Q: How can an antibody grip a surface crowded with glutamates and lysines, with only a little hydrophobic area between them? The site belongs to a carrier domain-containing protein from Campylobacterales, and the binder is an Fv.

The target sequence is: MKINLLKKEEKMETKIIKIASELFESNITIESKIGDVENWDSLGQINLFMAIESDLGLSFDPDDVIANDTIKKIIELIDRNKL

The starting design is: VH: EVKLHQSGAELVNPGASVKISCKAPGYTFTRQAIEWVKQRPGHGLEWIGEIQPKKGKTNYNEKFKDKATFTADTSSNTAYMQLSSLTSDDSAVYYCAKNIPKYWGQGTTVTVSS VL: DIELTQSPSSMYASLGERVTITCKASQDISDILNWFQQKPGKSPKTLIYHTDILQDGVPSRFSGSGSGQDYSLIISSLEFEDMGIYYCLQRYRRGQTFGGGTKLELK

Structure prediction before any mutation:
């Protein structure tokens, strides 16, 4: 019996929401921003970008870590950095 | 294992208000939001909203923003939901919940007399 | 607001049967969907989050799948203790919404 494995392509937004939700142990929506959950404070913002860097193999400038404080901004940042 | 304890059943008059409590263990109270859920017979589950206990930041389902008010007291590790201007439509079981939610209170039955 | 439509609204099934319960969203919710079980007289219990991640302590006969707007909860071999009402919940957008529920009864 031949089984075709259908690879589910995960959207960037799904990946980022899942990473944040796991890190903060909280529900994260596409509209979520810094301060929306208890653990997403200034330290949490740094930890979030570190988790994204680790999981996706990316690297971010410190200014981008500070500036991109919503789920949508983070996704837009990642999309902008594609060549 | 996190246990959430809710206050007991309430029988109230139309037009009155009621305040339901939800106590969490101190080590987890501020780690995640306290969420509130309504269950009426025949209407399933409805998300009412949430409160971030440390900051007091609230997020309400638009349907309930004029009905429910959330507060939290970190000194007693207790969250509260006040329901105002009660009608028969407010008769339901109300749950508190935490963490995605992963943990649920036992429920508080509110009965609005006719 | 995102509407979730569960199917069927109720069903009967036999012990050992494979059961599938579906949840259709009115728009793409990017896999941010949870499943809950509620037994009579009890609080809801979380089974699955983010479509297919099984909560600790939930039997492996439960699984979830789906993407986009179409999601399923699967019980591979129904047991007596699985009787109850099953709900889906979207947590992708603010104003999070539950499905209407599926009542599962044993024949």
């Amino acid at each position: 019996m031949k089984i075709n494995l259908l690879k589910k392509e995960e959207k960037m937004e799904t990946k980022i929401i899942k990473i944040a939700s796991e890190l903060f142990e909280s529900n994260i929506t596409i509209e979520s921003k810094i301060g929306d959950v208890e653990n997403w404070d200034s330290l949490g913002q740094i930890n979030l970008f570190m988790a994204i860097e680790s999981d996706l193999g990316l690297s971010f400038d410190p200014d981008d870590v500070i500036a991109n404080d919503t789920i949508k901004k983070i996704i837009e940042l990642i999309d902008r950095n594609k060549l | 294992e996190v246990k959430l304890h809710q206050s007991g059943a309430e029988l109230v008059n139309p037009g009155a208000s009621v305040k339901i409590s939800c106590k969490a263990p101190g080590y987890t109270f501020t780690r995640q939001a306290i969420e509130w859920v309504k269950q009426r017979p025949g209407h399933g589950l409805e998300w009412i909203g949430e409160i971030q206990p440390k900051k007091g930041k609230t997020n309400y389902n638009e349907k309930f923003k004029d009905k429910a008010t959330f507060t939290a007291d970190t000194s007693s590790n207790t969250a509260y939901m006040q329901l105002s201007s009660l009608t028969s439509d407010d008769s339901a079981v109300y749950y508190c919940a935490k963490n995605i939610p992963k943990y649920w209170g036992q429920g508080t039955t509110v009965t609005v007399s006719s | 607001d995102i509407e979730l439509t569960q199917s069927p609204s109720s069903m009967y099934a036999s012990l050992g049967e494979r059961v599938t319960i579906t949840c259709k969203a009115s728009q793409d919710i990017s896999d941010i969907l949870n499943w809950f079980q509620q037994k009579p007289g009890k609080s809801p219990k979380t089974l699955i989050y983010h479509t297919d991640i099984l909560q600790d302590g939930v039997p492996s006969r439960f699984s979830g799948s789906g993407s986009g707007q179409d999601y399923s909860l699967i019980i591979s071999s129904l047991e007596f203790e699985d009787m109850g009402i099953y709900y889906c919940l979207q947590r992708y957008r603010r104003g999070q919404t539950f499905g209407g529920g599926t009542k599962l009864e044993l024949k």

A: Charged and polar groups give up water when they are buried, so they need well-placed partners in return. Every structure and binding outcome here is a computed prediction, with no experimental measurement behind it. Numbering is sequential along each chain, and each variant is compared with the running best, initially the starting design.

Q: What does light-chain Y92E do?

A: The tyrosine, in CDR-L3, lies against target E13, I17 and I30, hydrogen-bonds to E13 and pairs its backbone with that of I30. The substitution is computed to be strongly unfavorable. No reliable pose emerges, probably because glutamate removes the ring covering the isoleucines and brings negative charge toward E13.

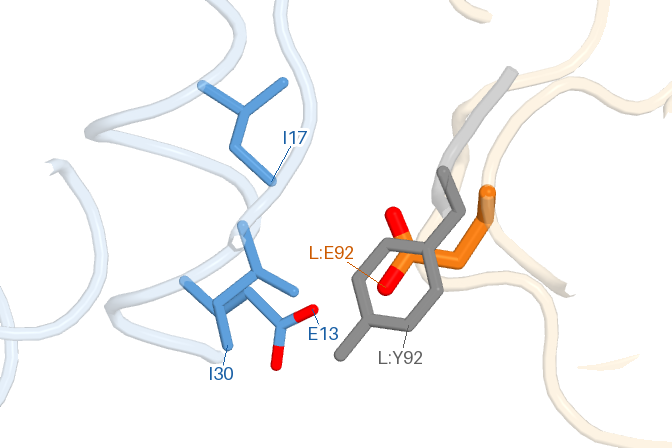
Light-chain Y92E, with the old side chain gray, the new one orange, and target E13, I17 and I30 blue. The close-ups each come from a single predicted structure, whose polar contacts are dashed; the text counts only contacts that most of the models share.

Q: What about light-chain Q96L?

A: This CDR-L3 glutamine only grazes target N27 and T29. Leucine is computed to be very unfavorable, leaving the binding arrangement uncertain. Such faint contacts do not explain so large an effect.

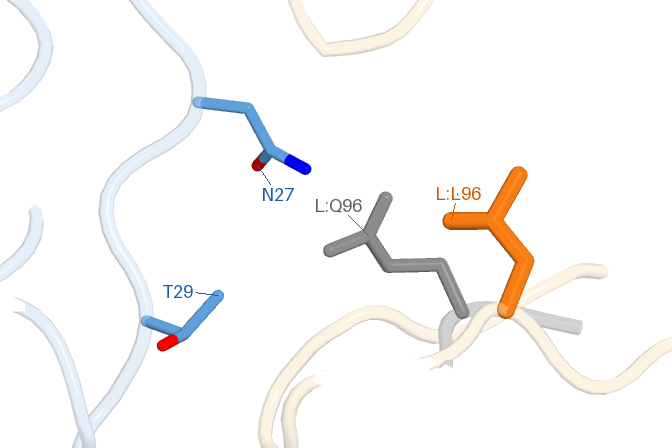
Light-chain Q96L beside target N27 and T29.

Q: How does light-chain S30W fare?

A: The CDR-L1 serine touches and hydrogen-bonds to target E13, while its backbone bonds to T14. Tryptophan is computed to be strongly unfavorable, and the complex has no dependable pose. The large ring probably cannot fit where the small hydroxyl meets the helix.

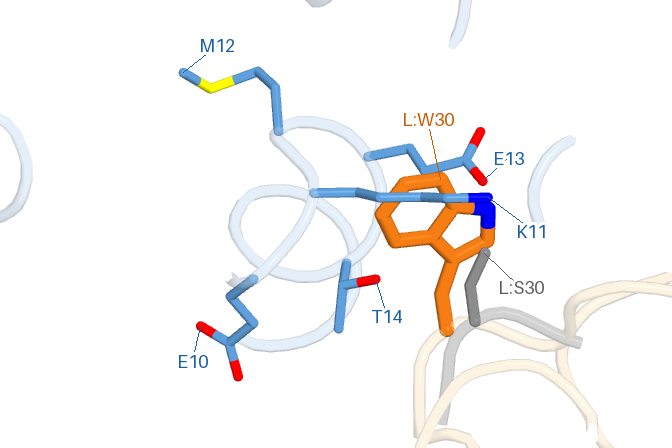
Light-chain S30W, overlaid on the earlier design's pose, with target E10 through T14.

Q: And heavy-chain K57Y?

A: This CDR-H2 lysine forms a salt bridge with target D36, though it also lies near the like-charged K33. The variant is computed to be highly unfavorable. Tyrosine merely brushes target G35, and heavy-chain Q52 and P53 lose contacts with target E38. Light-chain R91 gains a hydrogen bond to target N27, but the lost salt bridge and loosened loop seem to matter more.

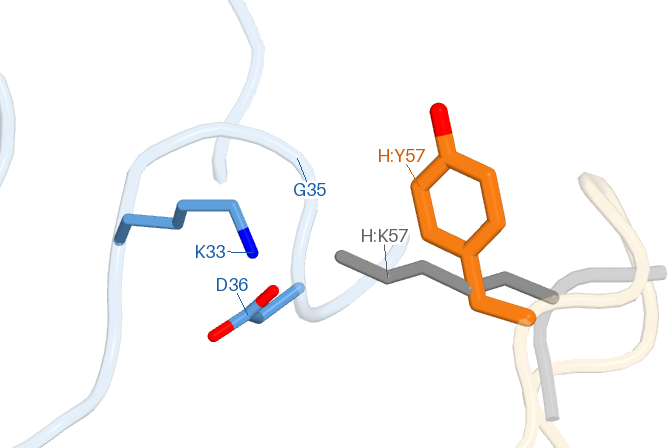
Heavy-chain K57Y with target K33, G35 and D36.

Q: What happens with heavy-chain K55P, in the same loop?

A: The lysine's backbone hydrogen-bonds to target E38. Proline is computed to be strongly unfavorable. It makes no lasting contact, and heavy-chain Q52 and P53 lose their hold on E38, although heavy-chain T30 and Q32 pick up target contacts. Proline lacks an amide hydrogen and restricts the backbone, either of which could spoil the fit around E38.

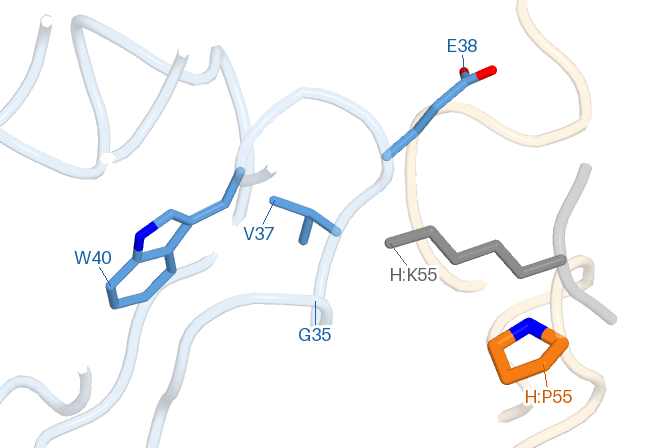
Heavy-chain K55P with target G35, V37, E38 and W40.

Q: What comes of light-chain R91H?

A: The arginine, in CDR-L3, rests against target N27. Histidine is computed to be about neutral and is not kept. It preserves that contact and adds a hydrogen bond to the backbone of target I28. Heavy-chain contacts shift too, with no clear net benefit.

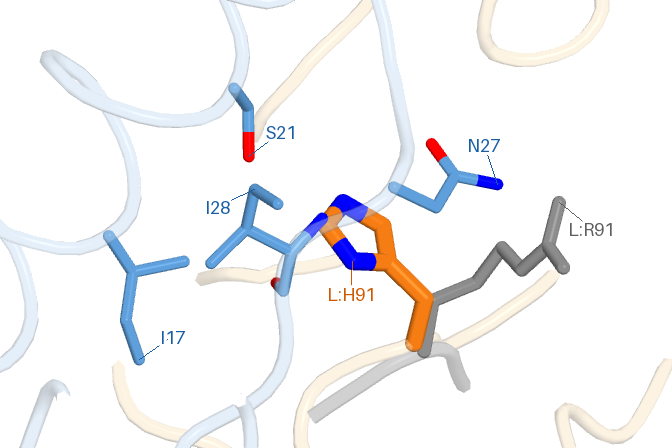
Light-chain R91H with target I17, S21, N27 and I28.

Q: And reversing the charge, with light-chain R91E?

A: This replaces the same arginine against target N27, and is computed to be unfavorable. Glutamate still touches N27. Heavy-chain K54 trades its backbone bond to target E38 for a salt bridge, while heavy-chain Q52 and P53 stop packing there. The cost may lie in that rearrangement.

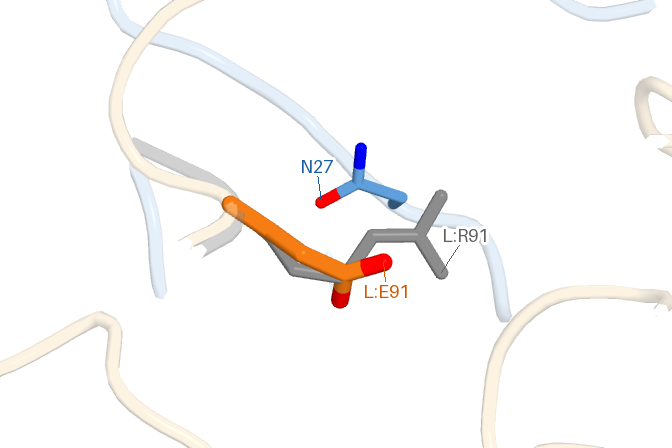
Light-chain R91E beside target N27.

Q: What does light-chain Y92D give?

A: It removes the tyrosine spanning target E13, I17 and I30, and is computed to be strongly unfavorable. As with glutamate, no trustworthy pose results. Both acids seem poorly suited to a hydrophobic patch bordered by a negative charge.

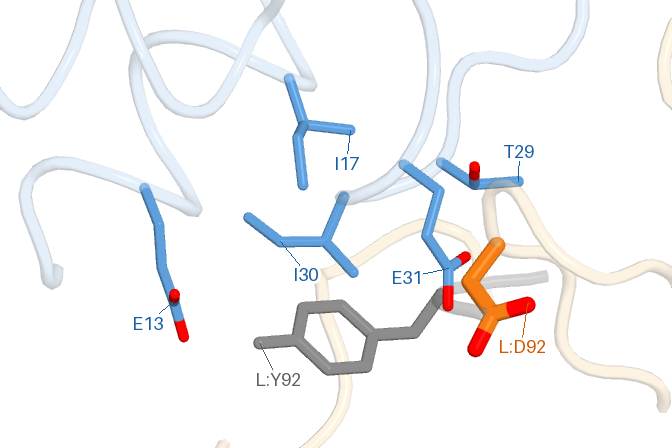
Light-chain Y92D, overlaid on the earlier design's pose, with target E13, I17, T29, I30 and E31.

Q: How about light-chain D31M?

A: This CDR-L1 aspartate forms a salt bridge with target K8, touches T14 and sits near the like-charged E10. Methionine is computed to be roughly neutral, so aspartate stays. The T14 contact survives, and losing both an attraction and a repulsion may even out.

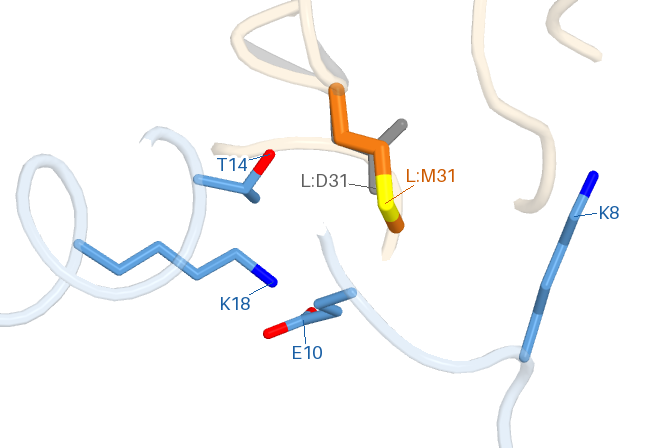
Light-chain D31M with target K8, E10, T14 and K18.

Q: What about light-chain R91K?

A: Lysine keeps the charge of the arginine lying against target N27. It is computed to be unfavorable. The N27 contact remains, but heavy-chain Q52 and P53 again lose contacts with target E38. Since lysine and glutamate both fall short, charge alone is unlikely to govern this position.

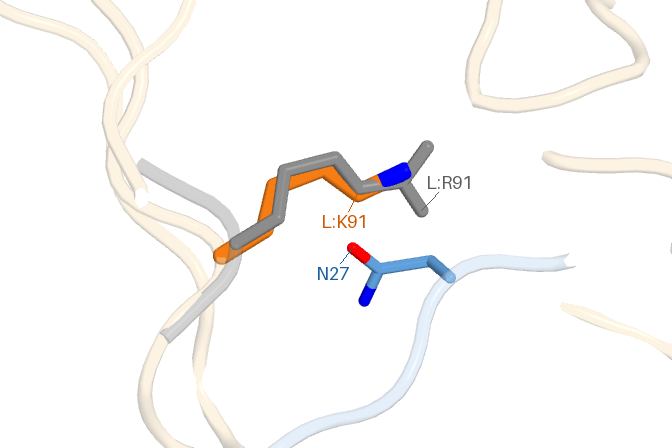
Light-chain R91K beside target N27.

Q: What follows from heavy-chain A33G?

A: The CDR-H1 alanine has no consistent contact with the target. Glycine is computed to be favorable, and this variant becomes the running best. Glycine makes no stable contact either, but heavy-chain Q32 gains a hydrogen bond to target E25. Heavy-chain K55 now packs against target E38 in place of bonding to it, and heavy-chain Q52 loses its bond to target D36. The benefit is presumably indirect, perhaps from letting the loops settle differently.

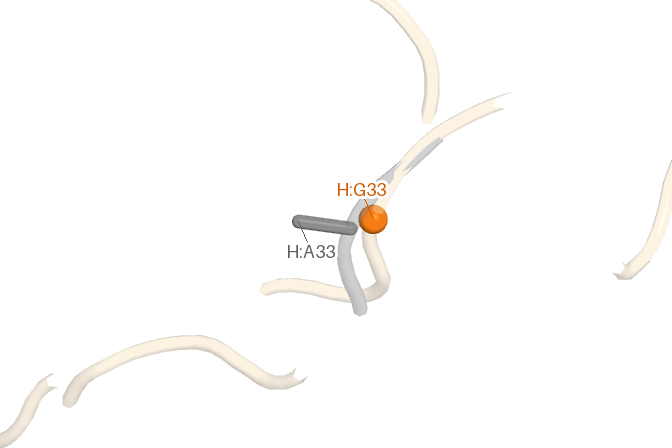
Heavy-chain A33G, with no target residue near enough to be drawn.

Q: On that background, what does heavy-chain Q32N do?

A: The glutamine now touches and hydrogen-bonds to target E25. Shortening it is computed to be favorable, and the substitution joins heavy-chain A33G in the running best. Asparagine bonds to the backbone of E25, and heavy-chain N99 takes over from heavy-chain I100 in packing against that residue. Light-chain Y49 loses a bond to target S21, but the shorter amide may seat CDR-H1 better.

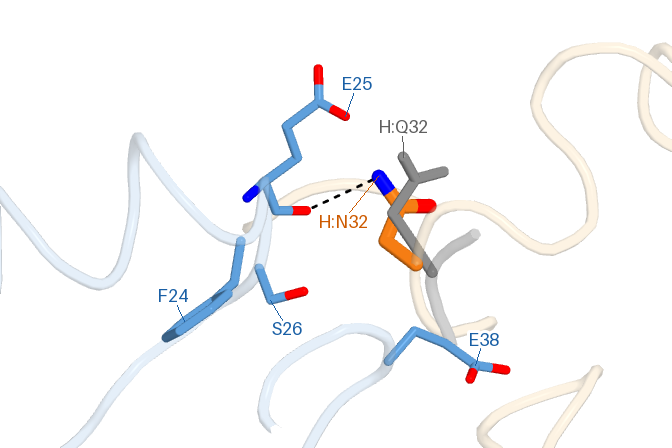
Heavy-chain Q32N with target F24, E25, S26 and E38.

Q: And light-chain D31E?

A: In the running best, the aspartate touches target T14 and lies near E10, without its earlier salt bridge. Glutamate is computed to be essentially neutral and is not carried forward. It has the same neighbors and charge, so the extra length apparently matters little.

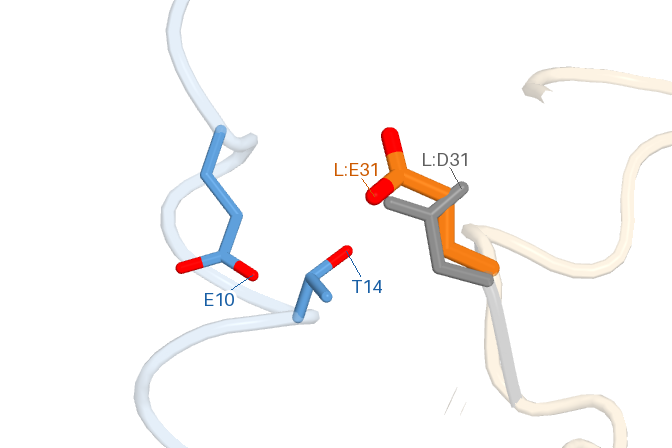
Light-chain D31E with target E10 and T14.

Q: How does light-chain Q96L behave in this running best?

A: Here the glutamine hydrogen-bonds to target N27. The substitution is computed to be strongly unfavorable again. Leucine has no persistent target contact, and heavy-chain K55 stops packing against target E38, although heavy-chain E35 gains a bond to N27. The two backgrounds together suggest that this spot needs a polar side chain, possibly for loop shape as well as direct contact.

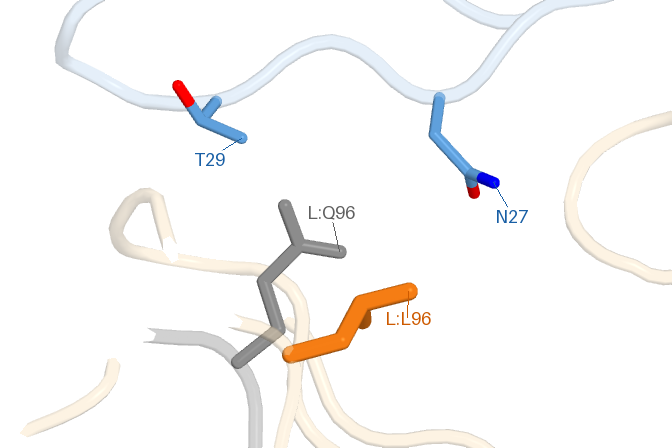
Light-chain Q96L with target N27 and T29.

Q: What happens with heavy-chain G33K?

A: The glycine only just reaches target E38. Lysine is computed to be highly unfavorable, with no well-defined pose. Despite the acidic target residues nearby, the order of glycine, then alanine, then lysine suggests that there is little room here.

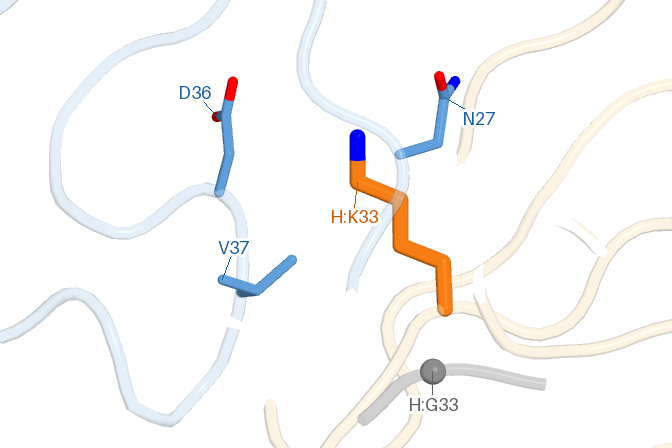
Heavy-chain G33K with target N27, D36 and V37.

Q: And light-chain R91G?

A: The arginine still rests against target N27. Removing its side chain is computed to be favorable, giving a new running best. The glycine backbone hydrogen-bonds to N27, and light-chain Q96 gains packing there. Arginine, histidine, glutamate and lysine all put bulk at this spot, so glycine may allow a closer approach than any of them.

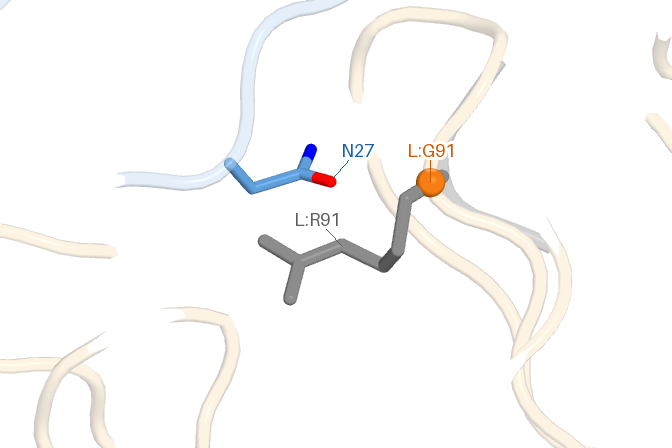
Light-chain R91G beside target N27.

Q: Which design is best overall?

A: It combines heavy-chain A33G and Q32N with light-chain R91G. Together they are computed to be strongly favorable relative to the start, and the interface is confidently modelled.

Its sequence is: VH: EVKLHQSGAELVNPGASVKISCKAPGYTFTRNGIEWVKQRPGHGLEWIGEIQPKKGKTNYNEKFKDKATFTADTSSNTAYMQLSSLTSDDSAVYYCAKNIPKYWGQGTTVTVSS VL: DIELTQSPSSMYASLGERVTITCKASQDISDILNWFQQKPGKSPKTLIYHTDILQDGVPSRFSGSGSGQDYSLIISSLEFEDMGIYYCLQGYRRGQTFGGGTKLELK

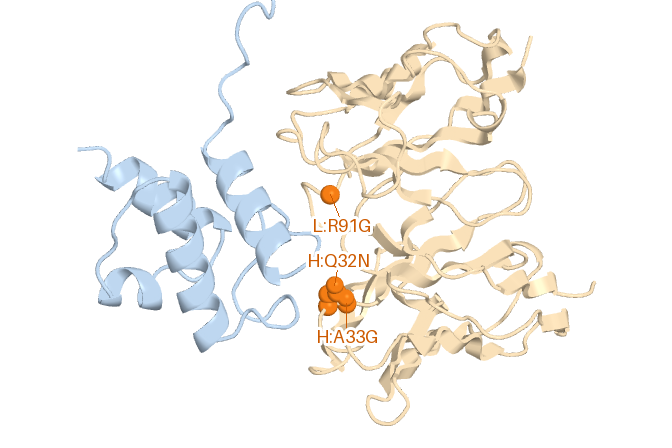
The final complex, with the target pale blue, the binder pale orange and the side chains that differ from the start as orange spheres.

Q: What does this target want from a binder?

A: On the light chain, the predictions favor tyrosine at 92, covering target I17 and I30 while bonding to E13, and a small hydrogen-bonding serine at 30. Around target N27, they favor glycine at light-chain 91 and a polar glutamine at 96. Light-chain 31 is tolerant, accepting methionine or glutamate.

On the heavy chain, they favor a short amide at 32 for the backbone of target E25, with glycine beside it at 33. They also favor a CDR-H2 backbone able to bond to target E38, and lysine at heavy-chain 57 to pair with target D36. Salt bridges from heavy-chain R31 and light-chain D28 and R93 to target E25, K11 and E31, respectively, appear in the model too, though no variant tests them.

The predictions argue against acids at light-chain 92, glutamate or lysine at light-chain 91, leucine at light-chain 96, proline at heavy-chain 55, tyrosine at heavy-chain 57, and bulk at light-chain 30 or heavy-chain 33. Even on this highly charged surface, the computed gains all come from smaller side chains.